# Side-chain replacements in a nanobody against a Pseudomonas DUF4019 protein

The target was a DUF4019 domain-containing protein from the Pseudomonas syringae group.

Target sequence: MFTCAFNAVADEPYDGIPDALLSKLAVNDYEGAVDSIFSNMKDDQAAQFKAGFLSTAKEWGNYTYSELYRTEAIGSRLVRLTYIIGTDKRPMMLTMTLYKPTQRWDIRGFQFTTKLDEIMKQSVVND

Starting nanobody, numbered sequentially along the chain: QVQLQESGGGLVQAGGSLRLSCAASGRTISDYDVGWFRKAPGKEREFVAAIQGFNDIIYYADSVKGRFAFSRDNAKNTVYLQMNSLKPEDTAVYYCVASSWSSFLIPDPEFYDYWGQGTQVTVSS

This is the structural model for those sequences.
Amino acid sequence: MFTCAFNAVADEPYDGIPDALLSKLAVNDYEGAVDSIFSNMKDDQAAQFKAGFLSTAKEWGNYTYSELYRTEAIGSRLVRLTYIIGTDKRPMMLTMTLYKPTQRWDIRGFQFTTKLDEIMKQSVVND
Amino acid sequence: QVQLQESGGGLVQAGGSLRLSCAASGRTISDYDVGWFRKAPGKEREFVAAIQGFNDIIYYADSVKGRFAFSRDNAKNTVYLQMNSLKPEDTAVYYCVASSWSSFLIPDPEFYDYWGQGTQVTVSS
């Protein structure tokens, strides 16, 4: 696990939600990564979605890097973080939407794509 | 851009069957996440079933598991929902949905960017 060592800001950003996911991906722990996302789900469908995703996890390759590509904030309580995550086989773009309704952040969206055309669409440069 | 057109809705007695179809145009849907949601009066939109395009795994809501069967015909660019053993609580407008991205939050209706116009299913007691 890579922990950001901002001791003056001891809490990880967004209650540690992004770091919990990325630290698991960094060691190829796809089950732990999925568990960190589903920790707030309460219905039986979380197990079905986890099992379905993990059945193909070995085809993703071995982690090599991640980069925060874009942060889109509306005020102080709603944010979308977009990461590019690379393996020895392919890039993946991952978007995480986080919302702080009261005192804690929770996940309101979690999407990814390995389709290069969709990833390249994210490269729009504003004039 | 993908456009989705549902068909196959109607009135059926409890215990009966219907098959919904969703024809896609504009893009090939084999790589899309495609699914079905339903909306009954006074209730929030409810996830029914979906296939993830990257792994071809099909997911079902617990309320329909064992009774509904999702399928995809890539040659016809169409998905289907075979609904068996229908109950009055299955009464709803059924929407075909799609996204070019995948999500671990499959039951979240806000994940899906493309929505059909809906087809009404009414199950009488």

All structures and binding effects described here were computed, and none was tested by experiment.

## Serine 102 to alanine, isoleucine 106 to valine

Changing serine 102 to alanine and isoleucine 106 to valine, both in CDR3, weakened the modelled interaction. Ala102 preserved serine's packing and backbone hydrogen bond with target Phe112, but the shorter Val106 no longer reliably reached target Phe49. That lost hydrophobic contact may have contributed. The starting design remained the baseline.

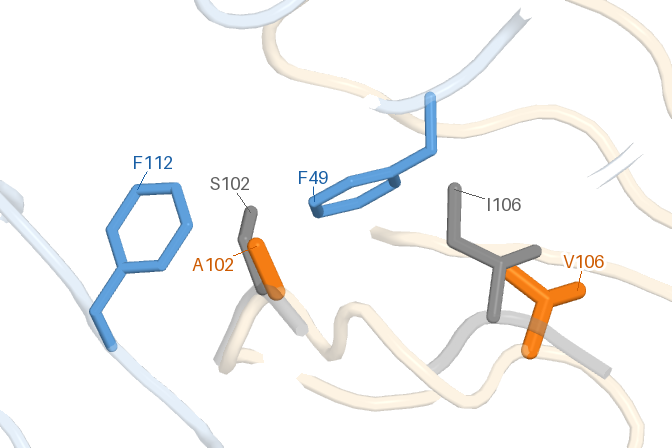
Serine 102 to alanine and isoleucine 106 to valine near target Phe49 and Phe112, with old side chains gray, new ones orange and target residues blue. Throughout, dashed lines are the polar contacts of just the one model drawn; a bond that most other predictions lack is treated as absent in the text.

## Serine 102 to histidine, proline 107 to serine

Replacing serine 102 with histidine and proline 107 with serine was predicted to boost binding. His102 retained the contacts with target Phe112 and added a hydrogen bond to target Lys115. Ser107 only grazed target Gln45 and Phe49, whereas proline had rested against the latter. The new bond was a plausible source of the gain, and both CDR3 replacements entered the baseline.

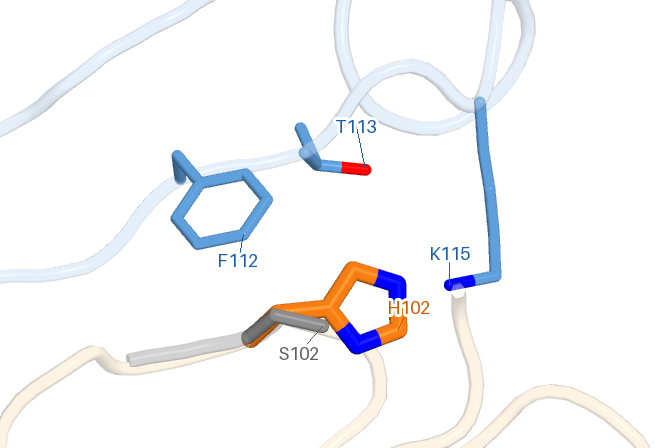
Serine 102 to histidine, with target Phe112, Thr113 and Lys115.

## Tryptophan 101 to leucine, serine 103 to methionine

With CDR3 tryptophan 101 changed to leucine and serine 103 to methionine, the modelled interaction became much weaker. Trp101 had covered target Met93, Gln111, Phe112, Thr113 and Gln122 and hydrogen-bonded to Glu118, while Ser103 had bonded to the backbone of target Phe110. Neither new side chain could readily reproduce those bonds. The mutant could not be placed reliably on the target and was dropped.

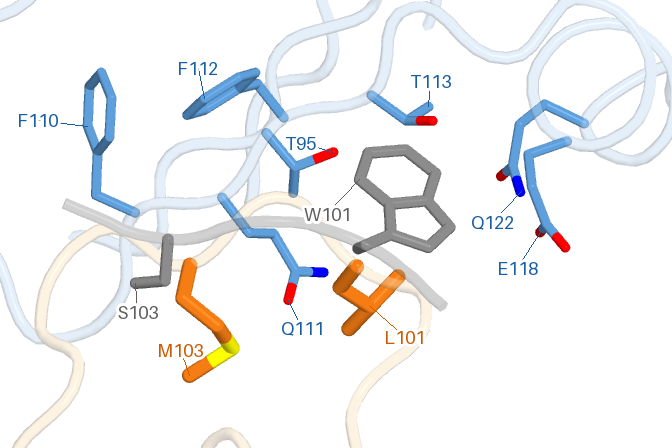
Tryptophan 101 to leucine and serine 103 to methionine, overlaid on the baseline pose near target Phe110, Gln111, Phe112 and Glu118.

## Tyrosine 59 to phenylalanine, leucine 105 to glutamine

Tyrosine 59 to phenylalanine in CDR2, together with leucine 105 to glutamine in CDR3, left predicted binding about the same. Phe59 lay against target Gln48 and Phe49 just as tyrosine had. Gln105 exchanged leucine's packing on target Phe38 and Gly109 for hydrogen bonds to the backbone of Arg108 and Phe110, perhaps an even trade. Neither replacement was kept.

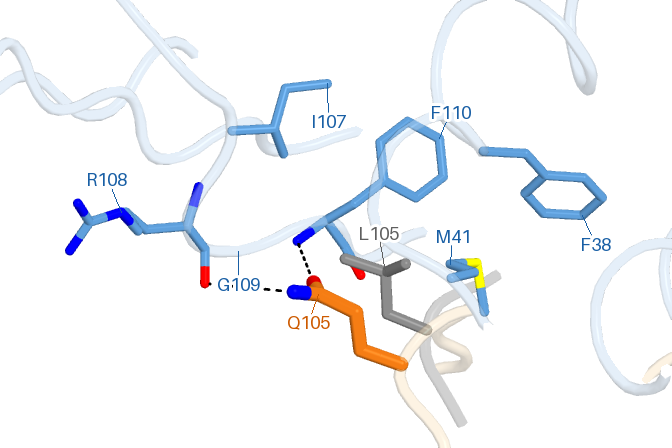
Leucine 105 to glutamine, with target Phe38, Arg108, Gly109 and Phe110.

## Phenylalanine 54 to tyrosine, leucine 105 to valine

The modelled interaction hardly changed when CDR2 phenylalanine 54 became tyrosine and leucine 105 became valine. Tyr54 kept the aromatic contacts with target Phe53, Trp60 and Phe112 and took up one with Thr56, which binder Asn55 lost. Val105 still met target Phe38 but touched Asp43 instead of Gly109. Both sites appeared to accept conservative changes, and the baseline stood.

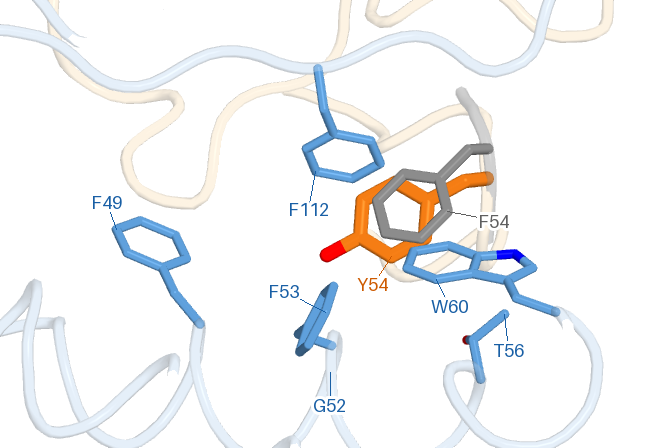
Phenylalanine 54 to tyrosine, with target Phe53, Thr56, Trp60 and Phe112.

## Isoleucine 106 to proline

On its own, isoleucine 106 to proline strengthened the modelled interaction. Both side chains contacted target Phe49, so the differences lay elsewhere. Binder Phe104 gained a backbone hydrogen bond with target Phe110, and binder Ser107 bonded to target Asp43, although binder Phe54 left target Phe53. Proline restricts the backbone and may have held CDR3 in a shape suited to the target's strand. Pro106 joined the baseline.

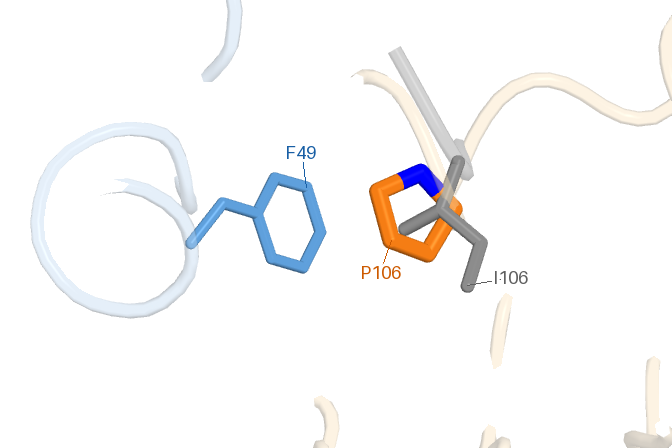
Isoleucine 106 to proline, beside target Phe49.

## Histidine 102 to glutamate, proline 106 to threonine

A mutant combining histidine 102 to glutamate with proline 106 to threonine was predicted to diminish binding sharply. Glu102 kept the contacts with target Phe112 and formed a salt bridge with Lys115, but Thr106 had no lasting contact with Phe49 or any other target residue. Losing proline's packing and rigidity may have outweighed the charge pairing, though glutamate could itself have been costly. The mutant was discarded.

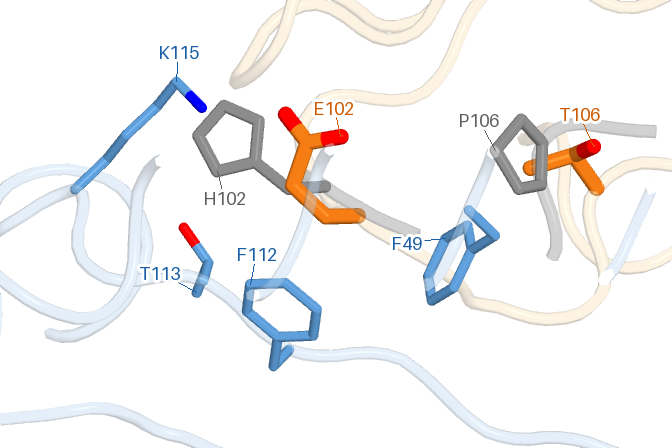
Histidine 102 to glutamate and proline 106 to threonine, with target Phe49, Phe112 and Lys115.

## Serine 100 to methionine, phenylalanine 111 to tyrosine

Predicted binding fell steeply with serine 100 to methionine and phenylalanine 111 to tyrosine, both in CDR3. Ser100 had hydrogen-bonded to target Glu118 and, through its backbone, to Lys115. Met100 merely lay against these charged residues, its backbone bonding to target Thr113 instead. Tyr111 stayed on target Gln111 and added contact with Gly109 and a bond to the Phe110 backbone. Losing serine's polar contacts seemed the likelier cause, and neither replacement was retained.

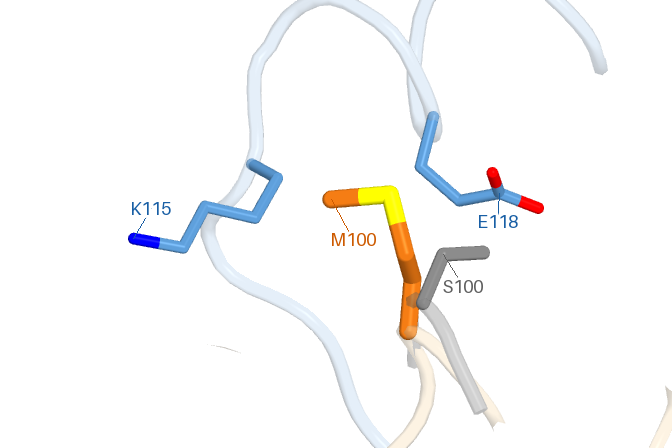
Serine 100 to methionine, with target Lys115 and Glu118.

## Phenylalanine 104 to threonine

The single CDR3 replacement of phenylalanine 104 to threonine made the modelled interaction far weaker. The ring had sat among target Ile37, Phe53, Phe110 and Phe112. Threonine kept the backbone bond to Phe110, but the nanobody shifted, leaving the smaller side chain against target Phe38, Phe49 and Phe110. This hydrophobic site apparently needed a large nonpolar occupant, and Phe104 stayed.

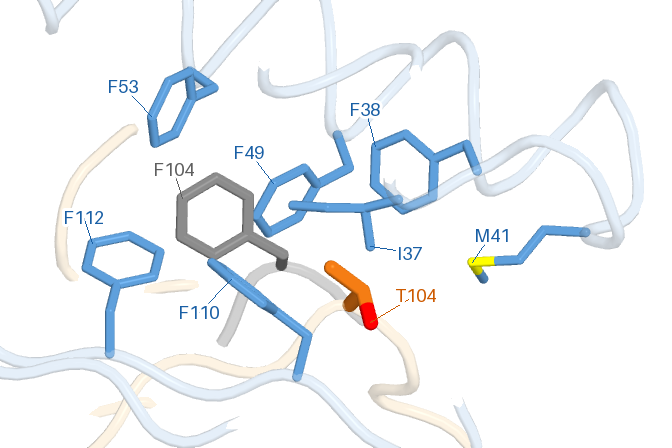
Phenylalanine 104 to threonine, among target Ile37, Phe38, Phe49, Phe53, Phe110 and Phe112.

## Isoleucine 57 to phenylalanine, leucine 105 to phenylalanine

Changing CDR2 isoleucine 57 to phenylalanine and leucine 105 to phenylalanine had no clear effect on predicted binding. Phe57 extended isoleucine's contact with target Gly52 to Ala51. Phe105 kept leucine's contacts with target Met41 and Gly109 and spread onto Ile37, Phe38, Ile107 and Phe110. The contacts did not explain why this broader packing brought no benefit. The baseline was unchanged.

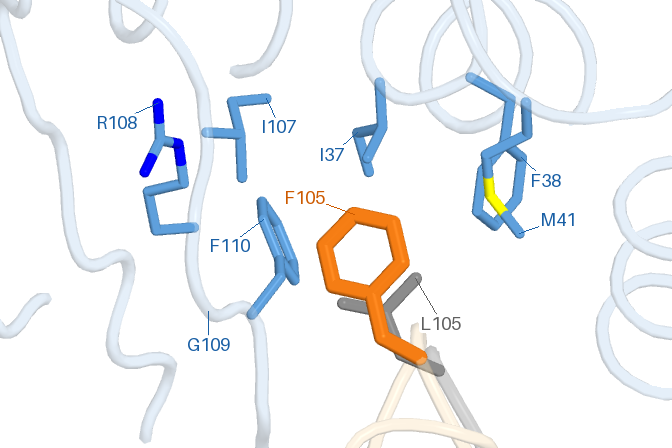
Leucine 105 to phenylalanine, with target Ile37, Phe38, Met41, Ile107, Gly109 and Phe110.

## Glutamine 52 to asparagine, isoleucine 57 to phenylalanine

The modelled interaction grew stronger with glutamine 52 to asparagine and isoleucine 57 to phenylalanine, both in CDR2. Glutamine had leaned on target Phe53, whereas the shorter Asn52 hydrogen-bonded to target Thr56. Phe57 covered target Ala51, Gly52 and Ser55, and binder Asn55 gained bonds to that serine. Binder Ser107 lost its bond to target Asp43. The pair seemed to fit CDR2 better to the target helix, although neither replacement was tried alone. Both passed into the baseline.

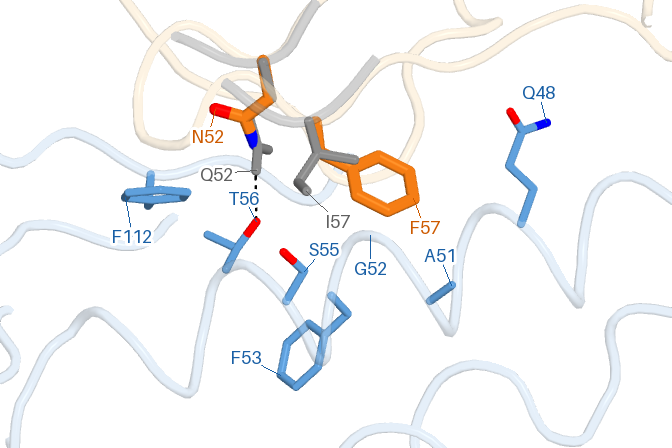
Glutamine 52 to asparagine and isoleucine 57 to phenylalanine, with target Ala51, Gly52, Phe53, Ser55 and Thr56.

## Asparagine 55 to histidine, histidine 102 to threonine

Asparagine 55 to histidine in CDR2, paired with histidine 102 to threonine, was predicted to diminish binding greatly. His55 touched target Gly52 and Thr56 without asparagine's hydrogen bonds to Ser55 and Thr56, and binder Asn52 also lost its bond to Thr56. Thr102 kept the contacts with target Phe112 and touched Phe49, but no longer bonded to Lys115. Polar losses in either loop could have been responsible, and the mutant was set aside.

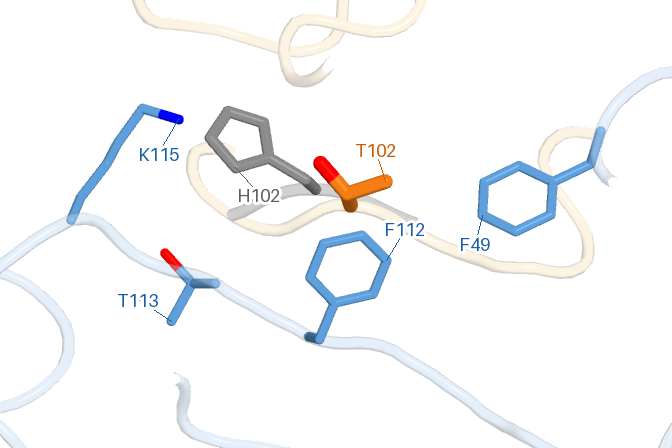
Histidine 102 to threonine, with target Phe49, Phe112 and Lys115.

## Aspartate 31 to asparagine

Predicted binding was essentially unaltered by aspartate 31 to asparagine in CDR1. Both residues lay against target Lys115 and hydrogen-bonded to it through their backbone, which probably explained why the negative charge was dispensable. The baseline kept Asp31.

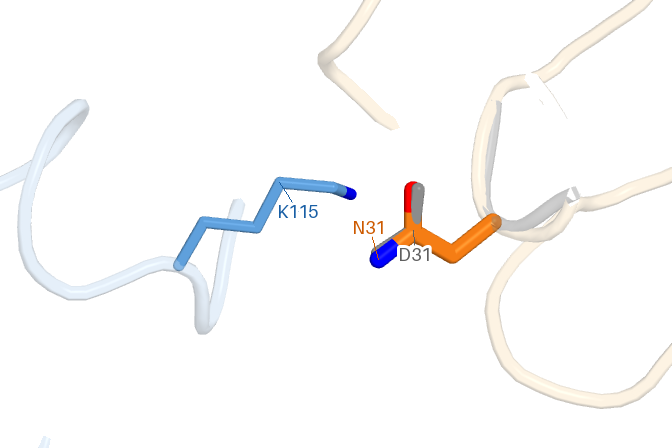
Aspartate 31 to asparagine, beside target Lys115.

## Asparagine 55 to aspartate, histidine 102 to tyrosine

When asparagine 55 became aspartate and histidine 102 became tyrosine, the modelled interaction weakened markedly. Asp55, whose carboxylate cannot donate hydrogen bonds, gave up the bonds to target Ser55 and Thr56 and touched only Gly52. Tyr102 held on to target Phe112 but made no bond to Lys115. Binder Asn52 again lost its bond to target Thr56, suggesting that the CDR2 contacts depended on one another. Neither replacement was adopted.

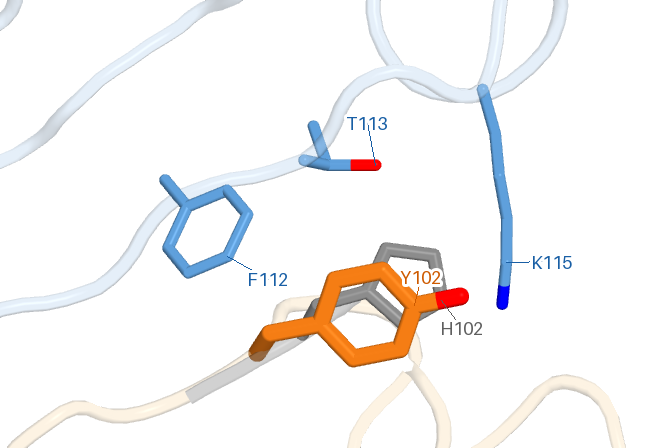
Histidine 102 to tyrosine, with target Phe112, Thr113 and Lys115.

## Phenylalanine 54 to arginine, tryptophan 101 to histidine

A large loss of predicted binding followed phenylalanine 54 to arginine and tryptophan 101 to histidine. Phe54 had nestled among target Thr56, Glu59, Trp60, Arg90, Phe112 and Thr114, where arginine would bring charge to a partly aromatic site. Histidine offered much less surface than tryptophan for covering target Met93 and Gln111 through Thr113. With no dependable pose, these explanations remained tentative, and the baseline was retained.

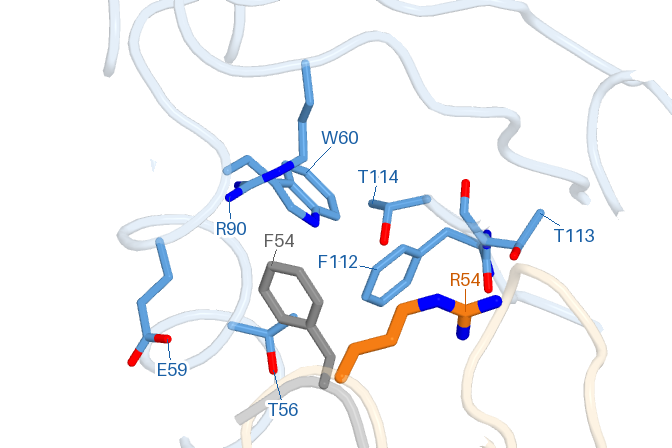
Phenylalanine 54 to arginine, overlaid on the baseline pose near target Thr56, Glu59, Trp60, Arg90 and Phe112.

## Tyrosine 59 to phenylalanine, phenylalanine 104 to arginine

Tyrosine 59 to phenylalanine with phenylalanine 104 to arginine left the modelled interaction much weaker. Arg104 abandoned the ring's contacts with target Phe53, Thr56, Trp60 and Phe112, instead touching Met41 and Phe49 and bonding to the backbone of Ile37 and Ile107. It stayed paired with target Phe110, but the nanobody moved, and Phe59 retained only target Gln48, losing Phe49 and Gly52. Since Phe59 had been tolerated earlier, arginine was the likelier cause. The mutant was not kept.

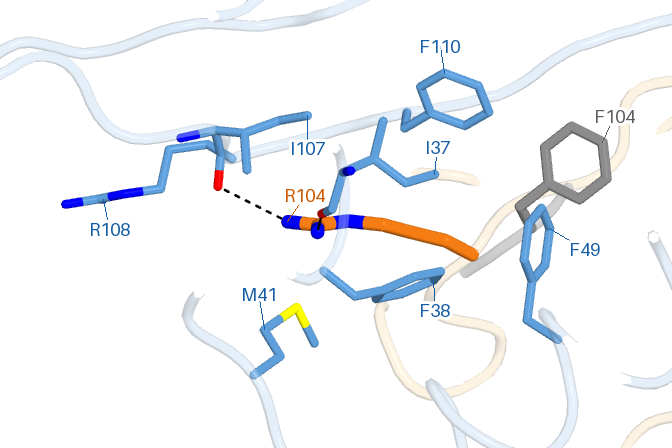
Phenylalanine 104 to arginine, with target Ile37, Met41, Phe49, Ile107 and Phe110.

## What the predictions favor

The best design carried glutamine 52 to asparagine, isoleucine 57 to phenylalanine, serine 102 to histidine, isoleucine 106 to proline and proline 107 to serine. Its modelled interaction was far stronger than that of the starting nanobody, and its interface was predicted with confidence.

Final sequence: QVQLQESGGGLVQAGGSLRLSCAASGRTISDYDVGWFRKAPGKEREFVAAINGFNDFIYYADSVKGRFAFSRDNAKNTVYLQMNSLKPEDTAVYYCVASSWHSFLPSDPEFYDYWGQGTQVTVSS

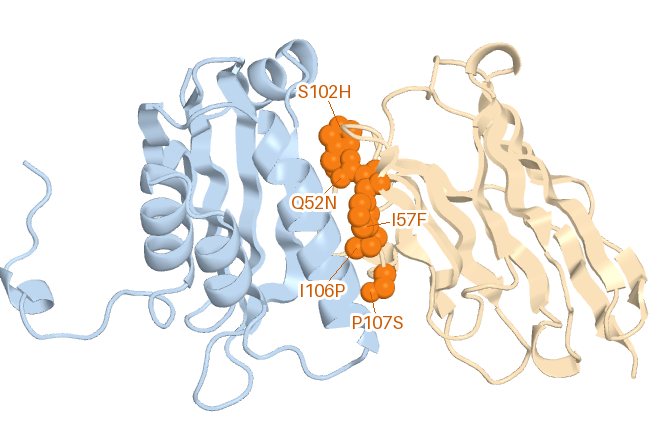
The final complex, with the target pale blue, the nanobody pale orange and side chains that differ from the start as orange spheres.

The predictions favored a CDR3 that paired its backbone at positions 102 and 104 with target Phe112 and Phe110. Single replacements supported phenylalanine at 104, filling the hydrophobic site, and proline at 106, against target Phe49. Evidence from paired replacements favored a broad tryptophan at 101, with serine at 100 and histidine at 102 bonding to target Glu118 and Lys115.

In CDR2, the models favored asparagines at 52 and 55 to bond with target Ser55 and Thr56, and aromatic rings at 54, 57 and 59 along the helix. Binder positions 31 and 105 were permissive, and neither dropping the charge at the former nor adding bulk at the latter improved predicted binding.

The changes to avoid, judged from the mutants with weaker predicted binding, were small or charged residues at 104, smaller ones at 101, methionine at 100, valine or threonine at 106, and any that broke the hydrogen bonds around binder Asn55.